The binder covers a largely helical surface of Stage VI sporulation protein F from Eubacteriales, where exposed leucine, methionine and phenylalanine side chains lie among polar loops. The target sequence, which may represent one domain of the protein, is: MNQKDFFSTPEFQKLHPVKKQIIQELVSNQETMSPETMLSKVMTINKELSKRNLNFSKEESSLLIQILKQSMSPSDQQKVDLLMGLFHR

The starting design is a 93-residue minibinder with the sequence: RRRRRRRIEKMYRELHRLLKEFTGDEEAVRQFRRLERYLLEQVEEEEEKEEEEEEEEELVFQVFLLFVLFIILVLLWRRWRRRNRKGGKKKKQ

Structure prediction before any mutation:
């Protein structure tokens, strides 16, 4: 599934508008960020979610990770799967 | 209360090790440490309000997601940098 098809799915479309915006921005900007800019972006995301009392559910987080993984090599996808497997309970 | 902080610190240590192993990028590692300090401050500011175990688990998962998101962005950026090092053809002189 390519990124444009992902944004048309019912699963993406039913997300809270703020969550949709976060995902779209991450997908749009992933290729040009520096580590310093990445820190700033993650902090902004946390602030926007906290201000609105929003959290990504495990299902919603899976959607976010899935779309970001689509542009990755198989090796990097395995690394992401390893990372996601570290959360216990 | 301090249990939540310890969970986040343990989580950070595991992810920090993997970030170093996966990327070897010292700048990314420095910014990831700053992310930990920021998120611990945010969690500590909220500690006095939390009364339920379900709210703690949701908070800890959000912190985990943000850590993983940062690492994913570093992986994507590193790949983009390697693809955009295009000057190799003209250096053969």
């Amino acid at each position: 599934m390519n990124q444009k098809d992902f944004f048309s799915t019912p699963e993406f479309q039913k997300l809270h508008p703020v969550k949709k915006q976060i995902i779209q921005e991450l997908v749009s900007n992933q290729e040009t960020m520096s580590p310093e800019t990445m820190l700033s972006k993650v902090m902004t995301i946390n602030k926007e979610l906290s201000k609105r009392n929003l959290n990504f559910s495990k299902e919603e987080s899976s959607l976010l990770i899935q779309i970001l993984k689509q542009s990755m090599s198989p090796s990097d996808q395995q690394k992401v799967d390893l990372l996601m497997g570290l959360f216990h309970r | 209360r301090r249990r939540r902080r310890r969970r986040i610190e343990k989580m950070y240590r595991e992810l920090h090790r993997l970030l170093k192993e996966f990327t070897g990028d010292e700048e990314a590692v420095r910014q990831f440490r700053r992310l930990e300090r920021y998120l611990l401050e945010q969690v500590e500011e909220e500690e006095e309000k939390e009364e339920e175990e379900e709210e703690e688990e949701e908070l800890v998962f959000q912190v985990f997601l943000l850590f993983v998101l940062f690492i994913i962005l570093v992986l994507l950026w590193r790949r983009w940098r390697r693809r955009n090092r295009k000057g190799g053809k003209k250096k053969k002189q």

The binder's third helix makes most of the contacts, while its first helix lies against target residues Lys79 to Leu86 and its second against Pro35 to Asn46. All structures and effects described here come from a structural model and, however plausible, have not been checked by experiment. Mutations always refer to the binder, and each candidate is built from and compared with the current lead, initially the starting design.

Y38R with V74I is predicted to weaken binding. Binder Tyr38 hydrogen-bonds to target Asn46 and the Met43 backbone, whereas arginine only rests against Met43. Binder Gln42 picks up a bond to Asn46, and Ile74 adds target Pro35 to its Met38 contact. Losing the tyrosine's ring and bonds may outweigh these gains, although neither mutation is tested alone.

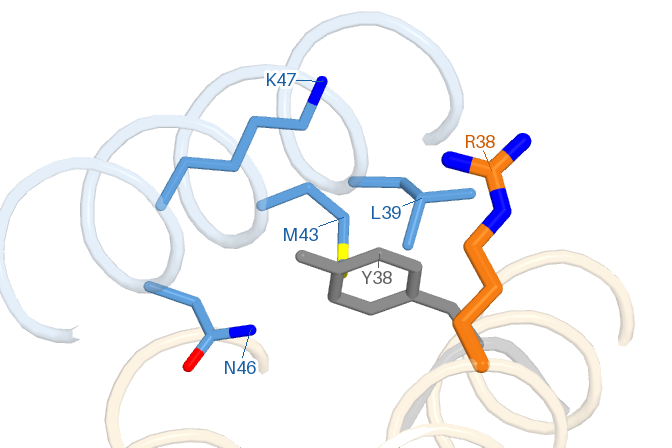
Y38R near target Met43 and Asn46, with the old side chain in gray, the new one in orange and target residues in blue. These views use one predicted model apiece and draw its polar contacts as dashes; the discussion ignores those that don't recur across predictions.

E27R with Q31V is predicted to strengthen binding, and this candidate becomes the current lead. Binder Glu27 sits close to the like charge of target Glu36, and arginine turns that likely repulsion into a salt bridge. Val31 keeps the glutamine's contacts with target Pro35, Glu36 and Leu39, offering a nonpolar surface to a mostly nonpolar patch. Either change could contribute.

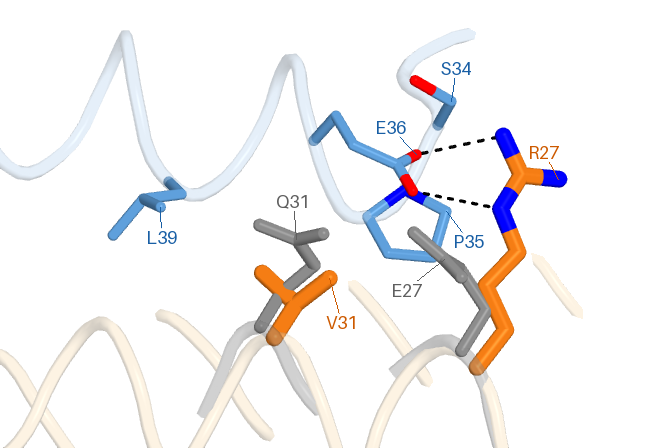
Q31V and E27R beside target Pro35, Glu36 and Leu39.

L69I with I72V leaves predicted binding about the same, and the lead stands. Binder Ile69 retains target Leu26 and also reaches Leu64. The shorter Val72 keeps target Leu68 and Val80 but loses Ile65 and Met72. This hydrophobic stretch seems to tolerate small changes of shape.

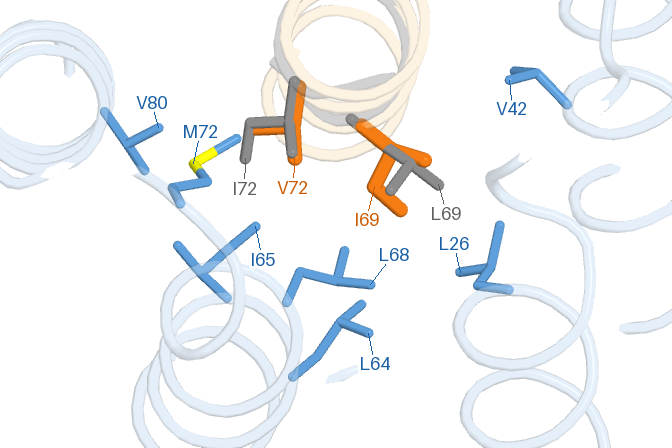
I72V and L69I among target Leu26, Leu64, Ile65, Leu68, Met72 and Val80.

Combining F22I, V31N and F64Y is predicted to weaken binding. Binder Phe22 spans target Lys79, Leu82 and Leu83, but isoleucine reaches only Lys79. Asn31 keeps the valine's neighbours while placing an amide against them. Tyr64 bonds to the backbone of target Leu83 and stays on Phe87, giving up Met84 and Leu86. Reduced hydrophobic coverage is a plausible shared cause.

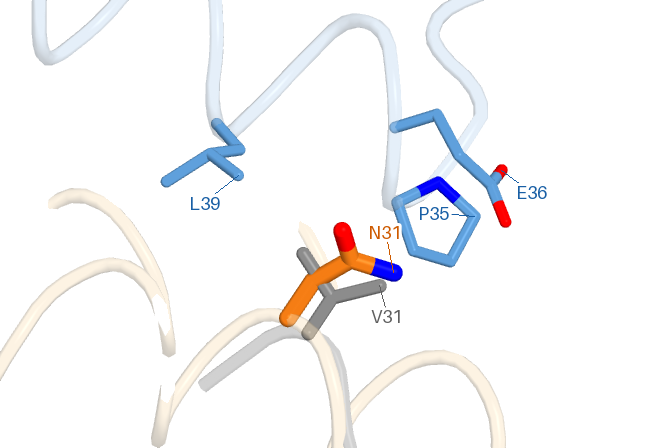
V31N beside target Pro35, Glu36 and Leu39.

Binding is also predicted to weaken with F22Q and L73G. Gln22 touches only target Lys79, losing both leucines. Binder Leu73 fills the space among target Leu26, Gln30, Met33 and Met38, while glycine only grazes the methionines and is generally unfavorable in a helix. Binder Val74 and Trp77 lose Met38 too, suggesting a local loosening.

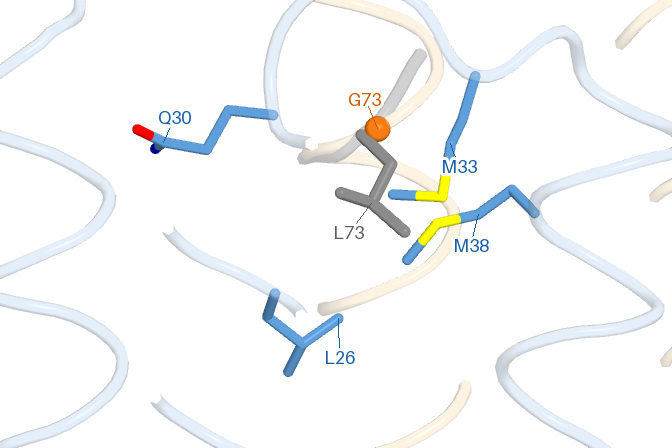
L73G among target Leu26, Gln30, Met33 and Met38.

Q62I with I71L is predicted to weaken binding greatly. In the lead, binder Gln62 lies against target Asn55 and Phe56 and hydrogen-bonds to the Phe56 backbone, while Ile71 touches target Leu83. Isoleucine cannot form that side-chain bond, which may matter, but the model cannot place this candidate reliably, so its contacts are unknown.

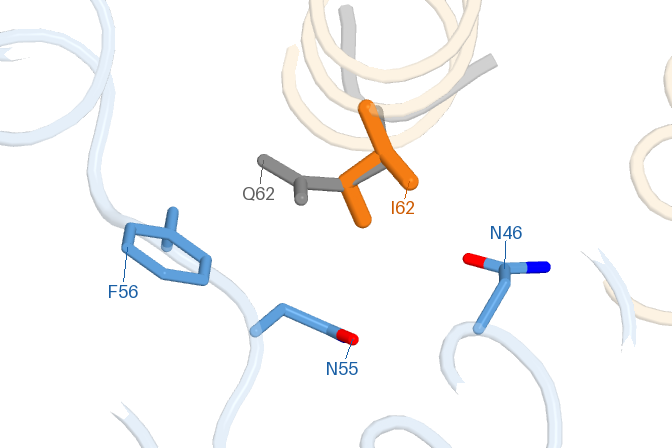
Q62I near target Asn46, Asn55 and Phe56.

For L35F with F64L, predicted binding is essentially unchanged, and neither is kept. Binder Phe35 covers target Leu39 and Val42 as leucine does. Leu64 loses target Met84 but holds Leu86 and Phe87, so an aromatic ring appears dispensable there in this combination.

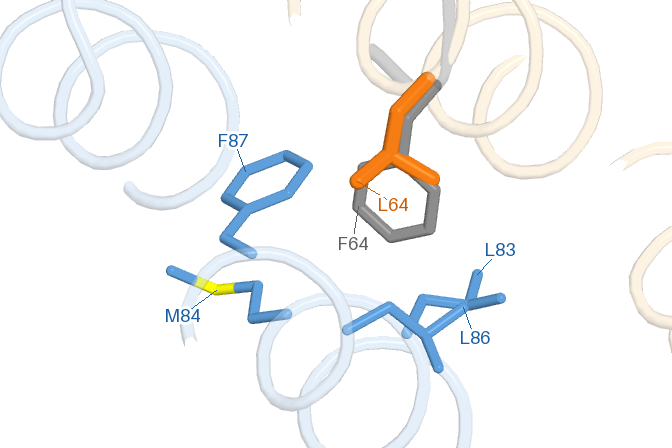
F64L beside target Met84, Leu86 and Phe87.

F64Y, L76Q and W80Y together have little predicted effect on binding and are not adopted. Binder Leu76 touches target Gln30 and Met72; glutamine keeps both and adds hydrogen bonds to Gln30, Ser71 and the Leu68 backbone. Tyr80 replaces tryptophan against target Glu31, and Tyr64 again trades nonpolar contacts for a backbone bond. Gains and losses may cancel, or the new bonds may merely repay the cost of shedding water.

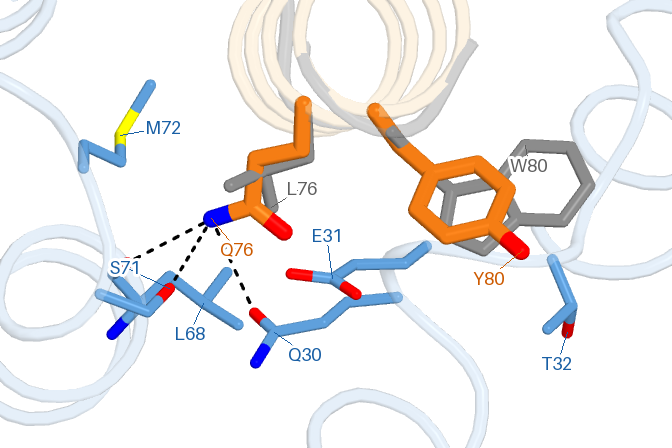
L76Q and W80Y near target Gln30, Glu31, Leu68, Ser71 and Met72.

The set E57F, Q62H and F70M is predicted to weaken binding sharply. In the lead, binder Glu57 touches target Phe87 and binder Phe70 touches target Met38, but the candidate yields no dependable arrangement to compare. As with Q62I, the glutamine that bonds to the target Phe56 backbone is gone. This casts suspicion on position 62 without clearing the other mutations.

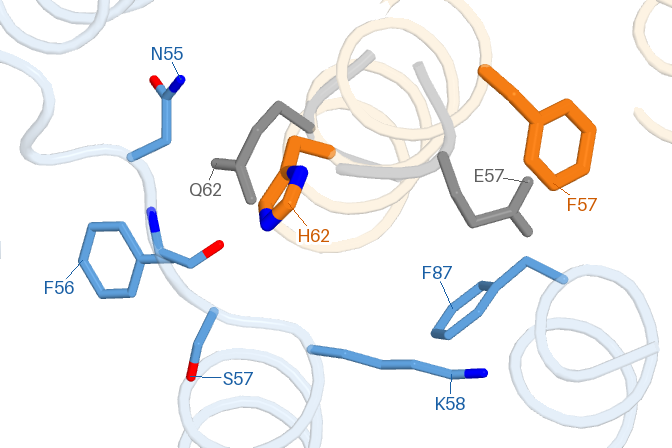
Q62H and E57F near target Asn55, Phe56, Lys58 and Phe87.

R34K with L69I makes no clear difference to predicted binding, so the lead is retained. Binder Lys34 lies against target Leu39 as arginine does, with the same charge and a similar aliphatic stem. Ile69 again adds target Leu64 to Leu26 without evident benefit.

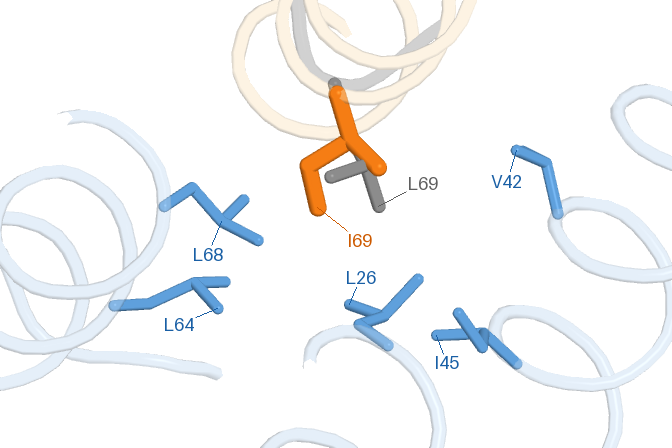
L69I near target Leu26 and Leu64.

With E14Y, Y38L and L66F, predicted binding holds roughly steady, and the lead stays. Binder Tyr14 settles on target Leu86, which glutamate only brushes, and Phe66 adds target Ile45 to Val42 and Asn46. Leu38 gives up the tyrosine's hydrogen bonds but contacts target Leu39 and Met43. Those bonds are therefore not indispensable in the model, perhaps because nonpolar contact can compensate.

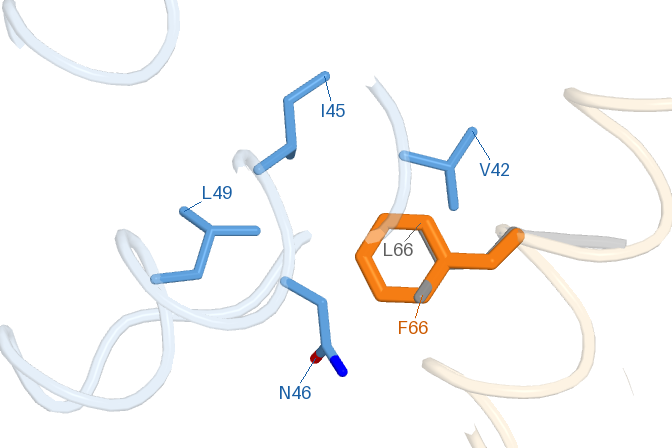
L66F beside target Val42, Ile45 and Asn46.

L35F, E58V and L73A are jointly predicted to weaken binding. Binder Phe35 keeps the leucine's partners, and Val58 makes fuller contact with target Asn55 than glutamate does. Ala73 retains only target Met38, abandoning Leu26, Gln30 and Met33. Since L35F is tolerated in another combination and L73G also accompanies a decline, the vacated space is the likeliest cause.

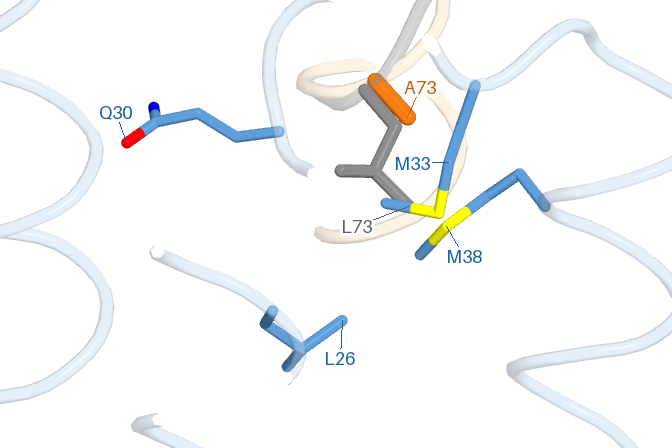
L73A among target Leu26, Gln30, Met33 and Met38.

A28M, V31A and L73F are likewise predicted to weaken binding. Binder Met28 reaches target Pro35 and Met38, improving on alanine's faint contact, but Ala31 loses target Glu36 and Leu39. Phe73 leaves target Gln30 and extends to Lys41 and Val42. The salt bridge from binder Arg27 to target Glu36 also disappears. The larger residues may shift the fit, though the smaller one at position 31 could equally be responsible.

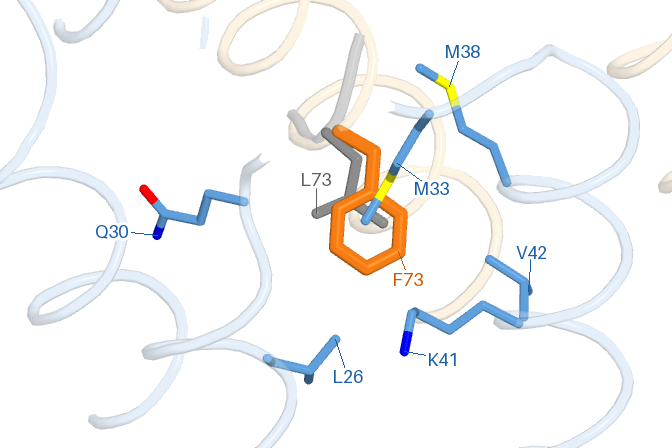
L73F among target Leu26, Gln30, Met33, Met38, Lys41 and Val42.

L35I with L39N is predicted to weaken binding substantially. In the lead, binder Leu35 rests on target Leu39 and Val42, while the binder's own Leu39 scarcely reaches target Asn46. The candidate's placement is too uncertain to read, and the old contacts do not explain so large an effect. Both new residues favor helices less than leucine, so the binder's second helix may be disturbed.

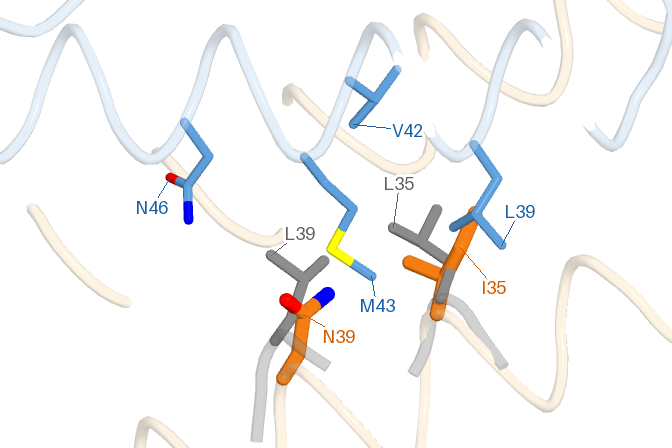
L35I and L39N near target Leu39, Val42, Met43 and Asn46.

F61Y, L75I and L76K are predicted to strengthen binding, and all three pass into the current lead. Binder Tyr61 keeps the phenylalanine's contacts with target Lys58, Ser61 and Phe87, and Ile75 adds target Asp76 to Met72 and Lys79. Binder Lys76 hydrogen-bonds to target Gln30, Ser71 and the Leu68 backbone, while also lying along Glu31, Leu68 and Met72. Glutamine forms the same bonds in a candidate with no gain, so lysine's longer stem, its charge near Glu31 or the accompanying mutations may make the difference.

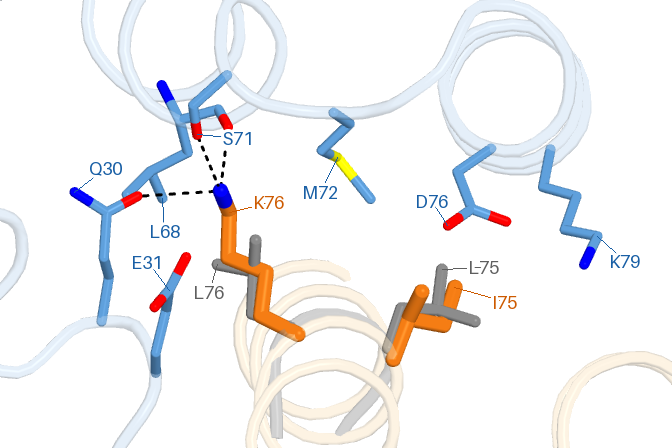
L76K and L75I near target Gln30, Glu31, Leu68, Ser71, Met72, Asp76 and Lys79.

E48K, E57Y and L66H are predicted to weaken binding severely. Binder position 48 makes no lasting target contact with either side chain, and Tyr57 increases contact with target Phe87. His66 largely withdraws from target Val42 and Asn46, and neighbouring binder Tyr38 loses its bond to the target Met43 backbone. Because phenylalanine is tolerated at position 66, histidine's polarity is a likelier problem than its size.

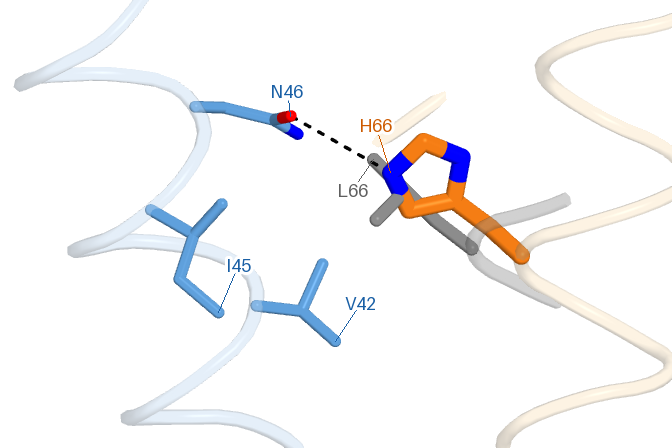
L66H beside target Val42, Ile45 and Asn46.

F22H with I75F is predicted to weaken binding. Binder His22 keeps target Lys79 but loses Leu83, as isoleucine and glutamine do at this position. Phe75 exchanges target Asp76 for Val80 and Leu83. That extra nonpolar contact apparently fails to replace what Phe22 provides, or brings crowding of its own.

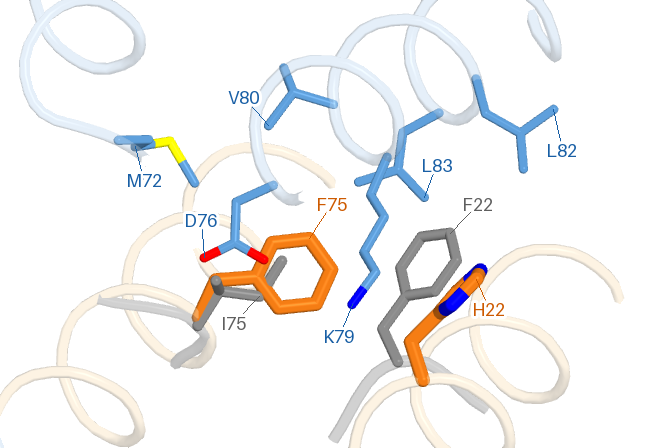
I75F and F22H near target Met72, Asp76, Lys79, Val80 and Leu83.

Weaker binding is predicted for M11V, F64I and L65S. Binder Val11 loses methionine's contact with target Phe87, and Ile64 keeps Phe87 without Met84 or Leu86. Ser65 hydrogen-bonds to target Ser61 and touches Phe87, but leaves Phe56 and Ile65, which leucine covers. A new salt bridge between binder Glu14 and target Arg89 seems insufficient to offset the lost hydrophobic contact.

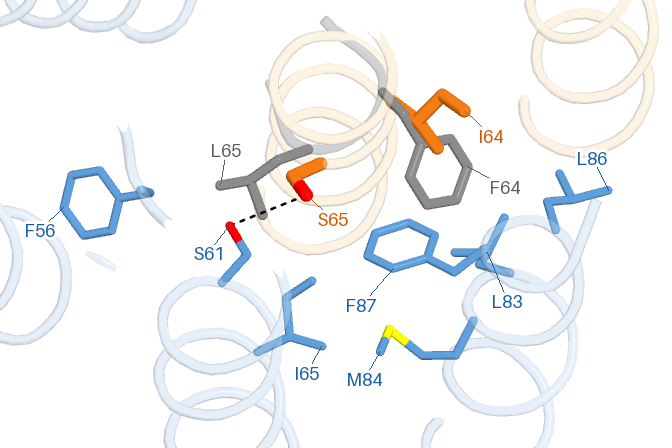
L65S and F64I near target Phe56, Ser61, Ile65, Met84, Leu86 and Phe87.

The best design overall carries E27R, Q31V, F61Y, L75I and L76K. It has a confidently modelled interface and is predicted to bind far more strongly than the starting design. Its sequence is: RRRRRRRIEKMYRELHRLLKEFTGDERAVRVFRRLERYLLEQVEEEEEKEEEEEEEEELVYQVFLLFVLFIILVIKWRRWRRRNRKGGKKKKQ

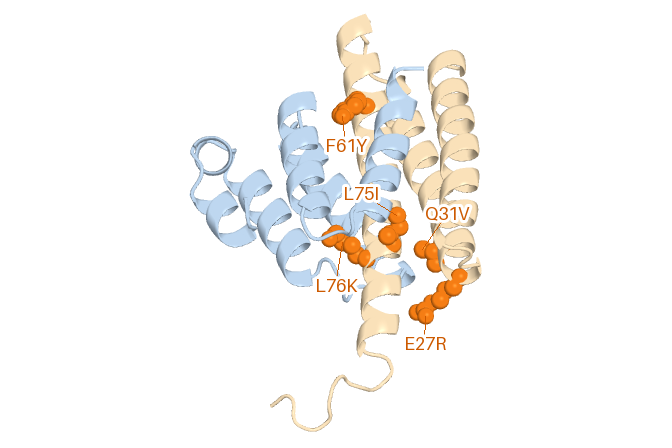
The final complex, with the target in pale blue, the binder in pale orange and side chains that differ from the start as orange spheres.

For this target, the predictions favor a well-filled hydrophobic interface with polar partners at its edges, although each positional preference is inferred from combined mutations. The binder's third helix carries most of that interface, with large nonpolar residues at positions 64, 65 and 66, leucine at 73 against target Met33 and Met38, and Gln62 bonded to the target Phe56 backbone. Binder Phe22 supports it by covering target Leu83, and position 38 accepts tyrosine or, with other changes, leucine against target Met43.

At the edges, the predictions favor binder Arg27 opposite target Glu36, together with Val31, and binder Lys76 near target Gln30, Glu31 and Ser71, together with Tyr61 and Ile75. Conservative changes at binder positions 34, 69 and 72 appear neutral. The changes to avoid are those that accompany weaker predicted binding: replacing Phe22 or Gln62, shrinking or enlarging Leu73, putting arginine at 38 or polar residues at 65 or 66, and pairing L35I with L39N.